# Side-chain changes in a nanobody against a thioredoxin-like protein

Target, a thioredoxin-like protein: MNSLLELNTTIRQKQDVIVMVTQDECAKCEILKSVIPLFEAEGDITKPVYVINLDDKDVDREKAVKLFDIMSTPVLIGYKDGELAKKFEDQVTPKNLMELDLL

Starting nanobody, numbered sequentially rather than by an antibody scheme: QVQLQESGGGLVQPGGSLRLSCAASGFTIRDFLMSWVRQAPGEGREWVSYIWPGSDETYYARSVKGRFTIARDNVKNTLYLLMDSLKSDDTAVYYCARMAPDPPKGGVTIHWGQGTQVTVSS

All structures and all changes in binding described here were computed, not measured.

## Step 1: E57R and G107A

In the E57R/G107A variant, the predicted interaction with the target was greatly weakened. The binder's E57, in CDR2, had hydrogen-bonded to target T93 and the backbone of target K95, and lay against that lysine. In CDR3, the G107 backbone had hydrogen-bonded to target E30. The variant could not be placed reliably. Arginine beside lysine suggested charge repulsion, but neither change was isolated. The starting design was kept.

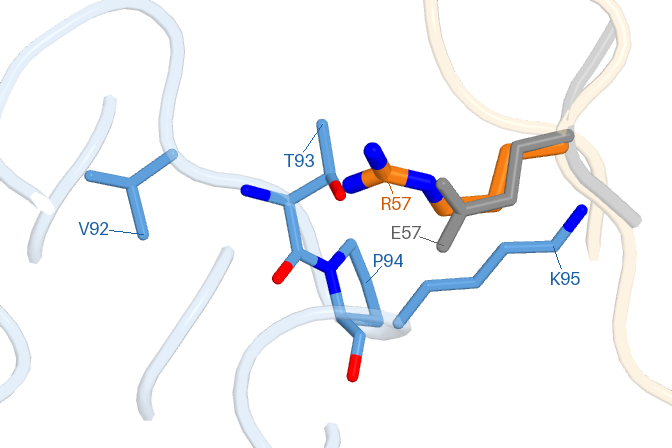
E57R near target V92, T93, P94 and K95, with the variant laid onto the earlier pose (old side chain gray, new orange, target residues blue). Dashes in these pictures mark polar contacts in a single prediction; only those that persist from model to model count as bonds in the text.

## Step 2: G107T

Predicted binding after G107T was about unchanged. The backbone hydrogen bond from binder position 107 to target E30 gave way to a glancing contact, suggesting that neither glycine nor that bond was essential here. The change was not carried forward.

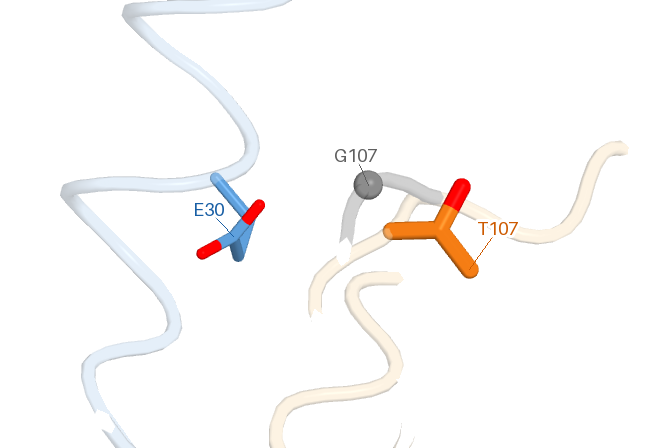
G107T beside target E30.

## Step 3: Y50Q

Against the best design so far, Y50Q was predicted to make a poorer binder. The CDR2 tyrosine had rested on target V35, F39 and P94, a hydrophobic patch. A polar amide probably suited that surface less well, although the variant's placement was too uncertain to show its contacts. Y50 stayed.

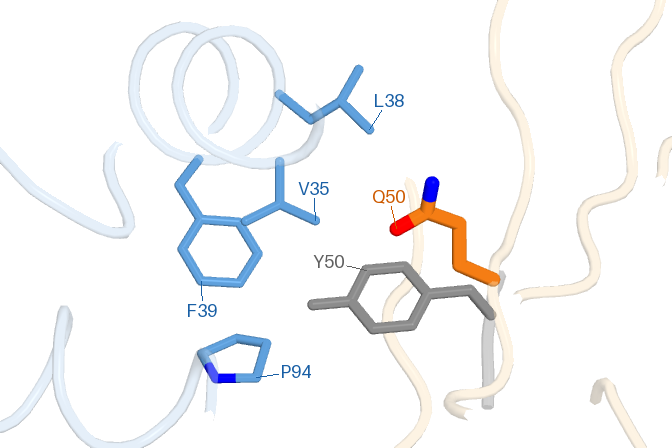
Y50Q with target V35, L38, F39 and P94.

## Step 4: T109P

In the T109P variant, the modelled interaction was much weaker. The binder's T109, in CDR3, had made no consistent target contact, and the variant had no dependable pose, so contacts did not explain the loss. Proline restricts the backbone and lacks an amide hydrogen, and may have distorted the loop. It was dropped.

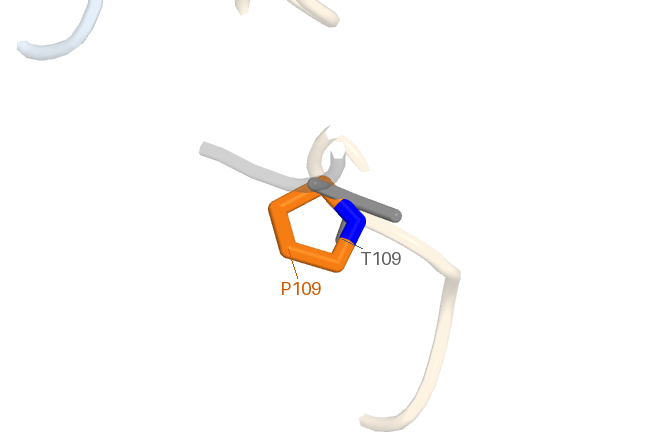
T109P laid onto the earlier pose, with no target residue near enough to draw.

## Step 5: E57H, G106A and G107R

Predicted binding fell sharply after E57H, G106A and G107R. The binder's G106 had only brushed target E30, whereas E57 and G107 had both made hydrogen bonds. No trustworthy arrangement emerged for the variant. Removing the carboxylate or crowding the CDR3 glycine positions could each have contributed, and none of the changes was kept.

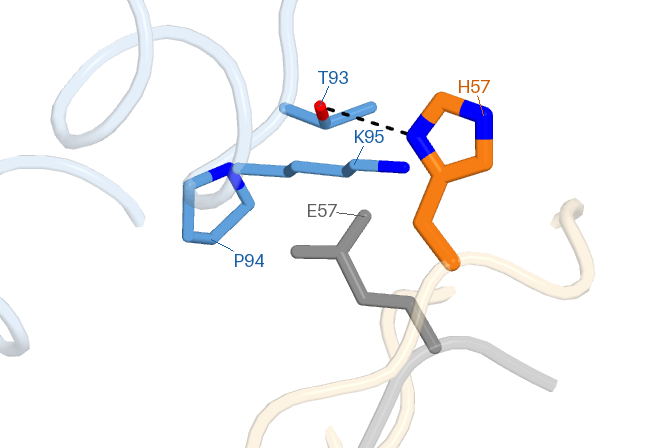
E57H near target T93, P94 and K95.

## Step 6: M99S

Compared with the starting design, M99S was predicted to make a far better binder. This CDR3 position hardly met the target in either form: methionine grazed target S34, and serine grazed target I31. Elsewhere, however, the binder's V108 gained packing against I31. The benefit may therefore have been indirect, with a smaller residue letting the loop settle against the target helix. This became the best design so far.

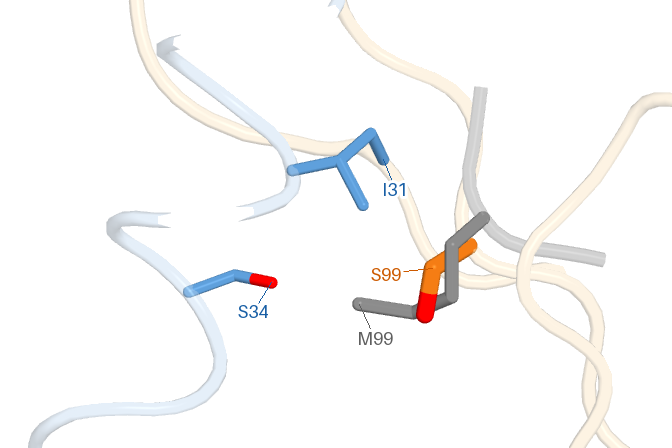
M99S with target I31 and S34.

## Step 7: G107N

In the G107N variant, the computed interaction was greatly weakened. Glycine's backbone had bonded to target E30, but the asparagine variant could not be positioned with confidence. Because threonine had been tolerated, simply adding a side chain was an inadequate explanation. Asparagine's shape, or a different loop fit after M99S, may have mattered. G107 stayed.

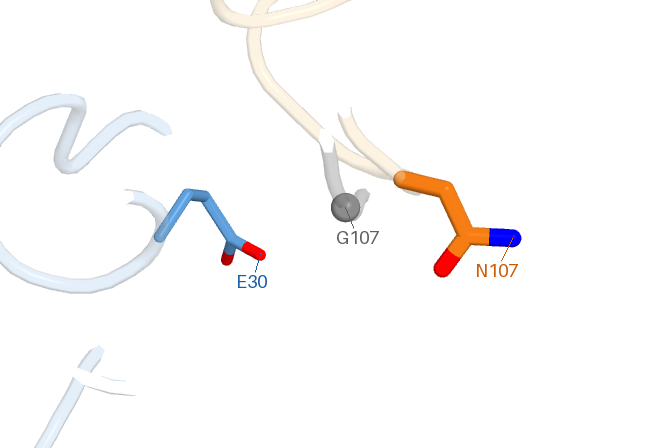
G107N laid onto the earlier pose, beside target E30.

## Step 8: Y50Q, S99N and P103T

Predicted binding after Y50Q, S99N and P103T was much reduced. The binder's Y50 had covered target V35, L38, F39 and P94, while glutamine only skimmed V35 and L38. In CDR3, N99 lightly touched target I31 and S34, and T103 kept proline's contact with target E25 while adding A27. Y50Q had already hurt alone and probably contributed, but its share was unknown. The set was discarded.

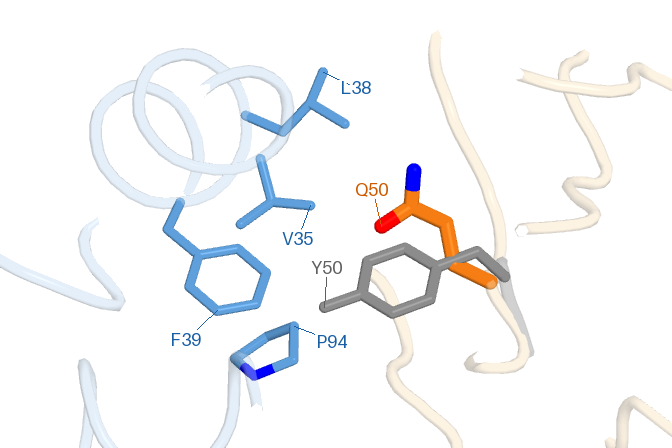
Y50Q among target V35, L38, F39 and P94.

## Step 9: Y59F, P101I and P103Y

Against the best design so far, Y59F, P101I and P103Y gave a far poorer predicted binder. In CDR2, Y59 had contacted target L38, F39, D44 and M98, with a hydrogen bond to D44. The binder's P101 had lain on target A27 and I31, and its P103 on target E25. The new pose was unresolved. Losing the tyrosine hydroxyl or the prolines' rigidity could have mattered. Nothing was carried forward.

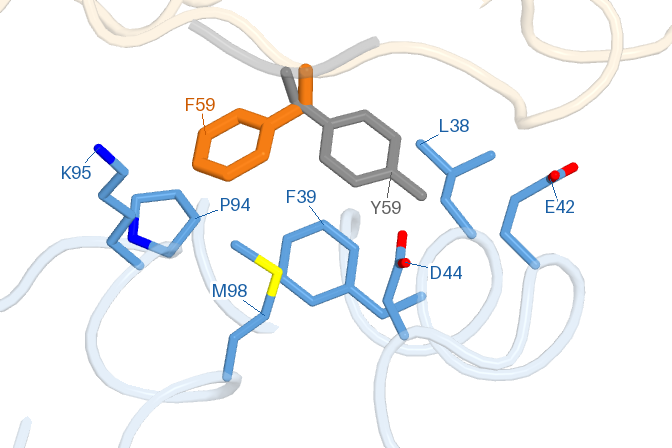
Y59F with target L38, F39, E42, D44, P94, K95 and M98.

## Step 10: E57Y

In the E57Y variant, the predicted interaction was severely weakened. Tyrosine lay against target P94 and K95 but lost glutamate's hydrogen bonds to target T93 and the K95 backbone. New packing between the binder's framework R62 and target E42 did not compensate. This lone change suggested that position 57 needed hydrogen bonding, and perhaps negative charge, more than bulk. E57 stayed.

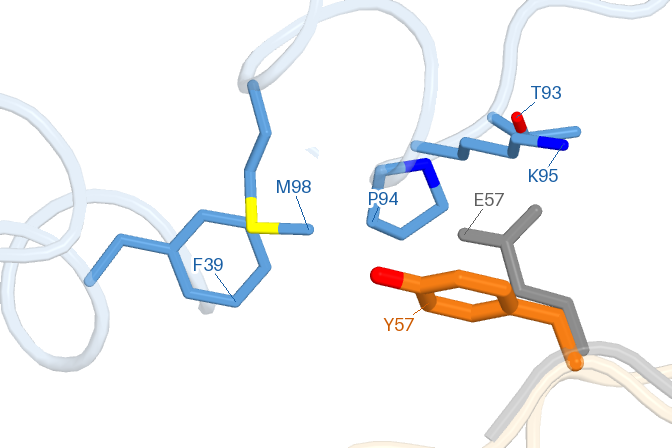
E57Y with target F39, T93, P94, K95 and M98.

## Step 11: Y59W and V108I

Predicted binding improved after Y59W and V108I. The binder's W59 kept the packing on target L38 and F39 and the hydrogen bond to D44, while trading packing on D44 and M98 for E42. Its I108 still met target E30 and S34, but no longer I31. An indole offers both a broad ring and a hydrogen-bond donor, which plausibly suited this mixed surface, though neither change could be credited alone. Both entered the best design so far.

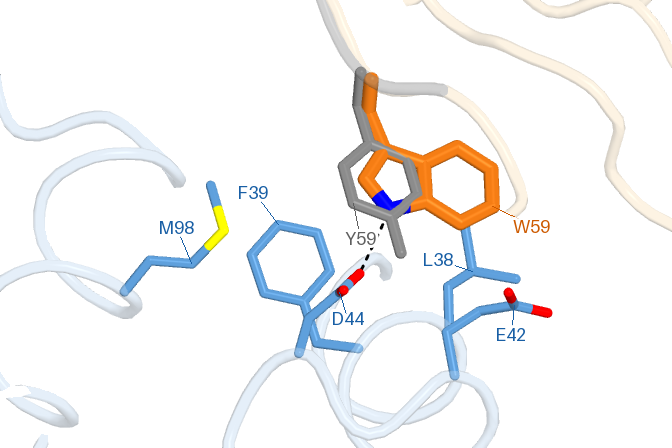
Y59W with target L38, F39, E42, D44 and M98.

## Step 12: E57T, P101I and G107Y

Relative to that design, E57T, P101I and G107Y were predicted to leave a much poorer binder. They altered the residues facing target T93 and K95, A27 and I31, and E30, respectively, and no reliable complex resulted. Threonine, shorter than glutamate and uncharged, may have failed to reach the partners of E57, but the CDR3 changes could also have hurt. All were dropped.

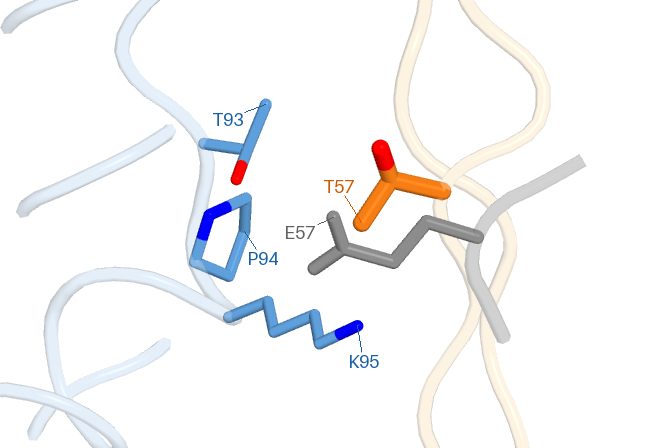
E57T near target T93, P94 and K95.

## Step 13: Y50L, G106R and G107S

In the Y50L/G106R/G107S variant, the modelled interaction was strengthened. Where glycine had scarcely reached the target, R106 formed salt bridges with target D24 and D56. The binder's S107 preserved the backbone hydrogen bond to target E30. Its L50 only grazed target V35 and L38, but other binder residues gained contacts: W47 with target E42, W52 with target V35, and W59 with target P94. W59 also lost its packing on target L38 and E42 and its bond to D44.

The new charge pairing plausibly outweighed the lost tyrosine packing, though the changes were not separated. This became the best design so far.

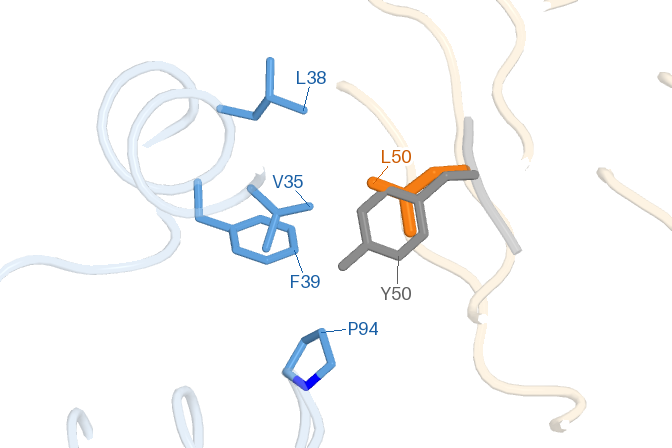
Y50L with target V35, L38, F39 and P94.

## Step 14: W59Y, P103L and I108V

Predicted binding after W59Y, P103L and I108V stayed about level. Like tryptophan, Y59 lay on target F39, P94 and M98. It also hydrogen-bonded to the target K95 backbone, while the binder's E57 lost that bond. In CDR3, L103 kept target E25 and A27 but lost C26, and V108 added target I31. These exchanges may have cancelled out, and none was adopted.

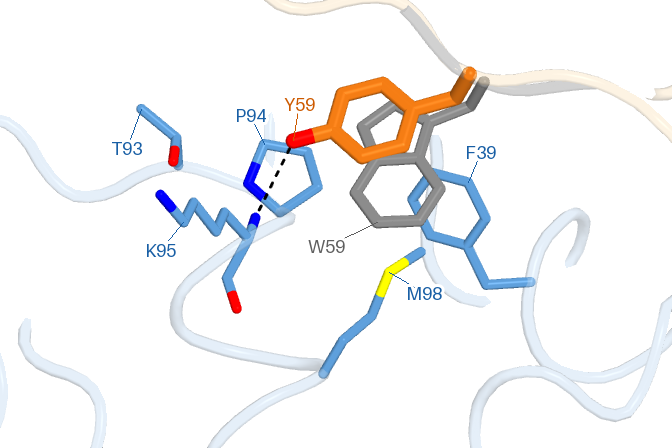
W59Y with target F39, T93, P94, K95 and M98.

## Step 15: E57K and R106D

Against the best design so far, E57K and R106D were predicted to make a far poorer binder. The nanobody took a different pose, in which K57 had no persistent contact. The salt bridges to target D24 and D56 were gone, and D106 instead lay against target K95, bonding backbone to backbone. Each reversal would have put like charges together in the old pose, which probably disfavored it. Neither was kept.

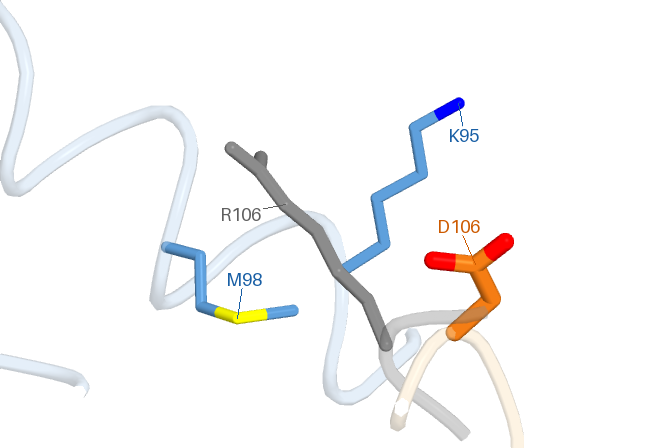
R106D near target K95 and M98, with the old binder laid onto the new pose.

## Step 16: R106K and I108V

In the R106K/I108V variant, the predicted interaction was essentially preserved. Lysine kept the salt bridge to target D24 but not D56, while valine added target I31 to the contacts with E30 and S34. Either positive side chain seemed workable at 106, although valine could have masked a cost. R106 and I108 stayed.

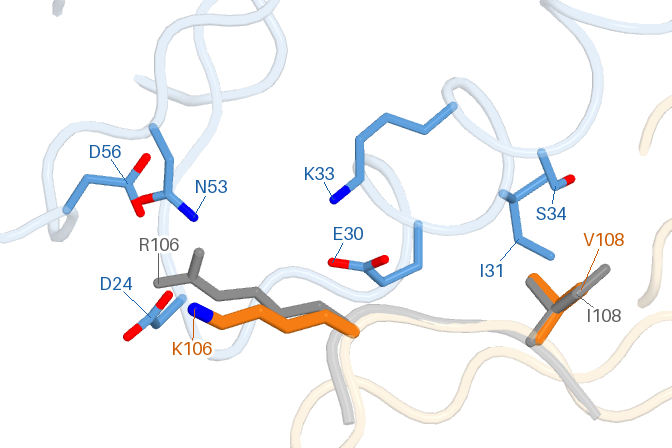
R106K and I108V with target D24, E30, I31, K33, S34, N53 and D56.

## Step 17: W59Y

Computed binding after W59Y alone was about the same. Tyrosine again rested on target F39, P94 and M98 and took over the bond to the K95 backbone. The binder's E57 lost its K95 contacts and gained packing on target T93. In this setting the two aromatic residues appeared interchangeable, and W59 remained.

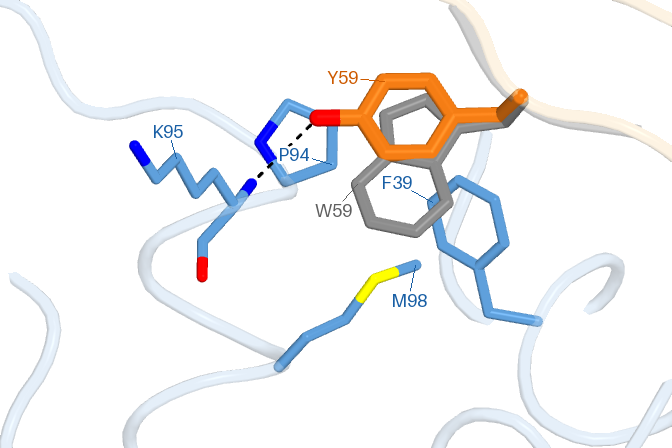
W59Y with target F39, P94, K95 and M98.

## Step 18: P101E and I108L

Compared with the best design so far, P101E and I108L gave a poorer predicted binder. The binder's E101 kept target A27 but lost I31, and its P103 lost contact with target E25, C26 and A27. New packing of L108 on target I31 and R106 on target N53 did not make up the difference. Replacing proline may have loosened the loop or brought negative charge too near an acidic surface, though leucine's role was not isolated. Both changes were dropped.

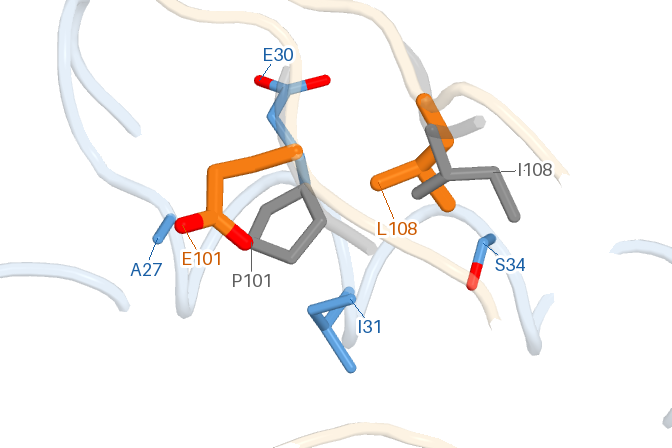
I108L and P101E with target A27, E30, I31 and S34.

## The best design and what the target favors

The best design overall carried Y50L, Y59W, M99S, G106R, G107S and V108I. It was predicted to bind far better than the start, with a confidently modelled interface.

Its sequence: QVQLQESGGGLVQPGGSLRLSCAASGFTIRDFLMSWVRQAPGEGREWVSLIWPGSDETWYARSVKGRFTIARDNVKNTLYLLMDSLKSDDTAVYYCARSAPDPPKRSITIHWGQGTQVTVSS

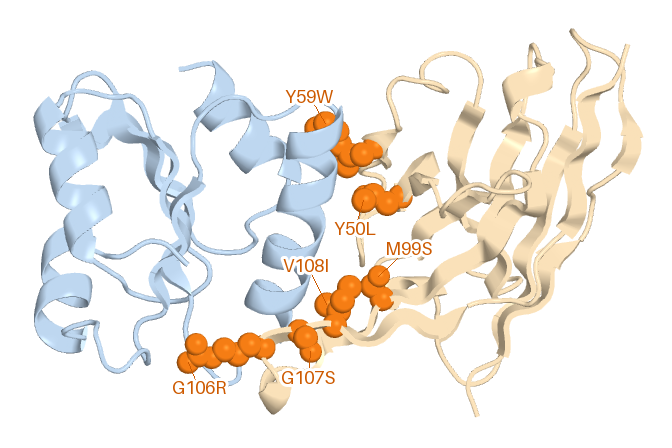
The whole final complex, with the target pale blue, the binder pale orange and side chains that differ from the start as orange spheres.

The predictions favored a hydrophobic center flanked by complementary charges. In the center, the binder's L33, W47 and W52, which were never varied, covered target I31, L32, V35, L38 and P94. Either tryptophan or tyrosine at binder position 59 suited target F39, P94 and M98. On one flank, the predictions favored glutamate at 57, facing target T93 and K95. On the other, they favored arginine or lysine at 106, facing the acidic patch around target D24.

Elsewhere in CDR3, serine at 99 gave the clearest predicted gain from a single change. Proline at 101 and valine or isoleucine at 108 supplied packing against the target helix, while glycine or serine at 107 kept the backbone bond to target E30.

The predictions argued against glutamine at 50, tyrosine at 57, asparagine at 107 and proline at 109, each of which hurt alone. They also disfavored reversing the flanking charges or replacing P101, although that evidence came only from combined changes.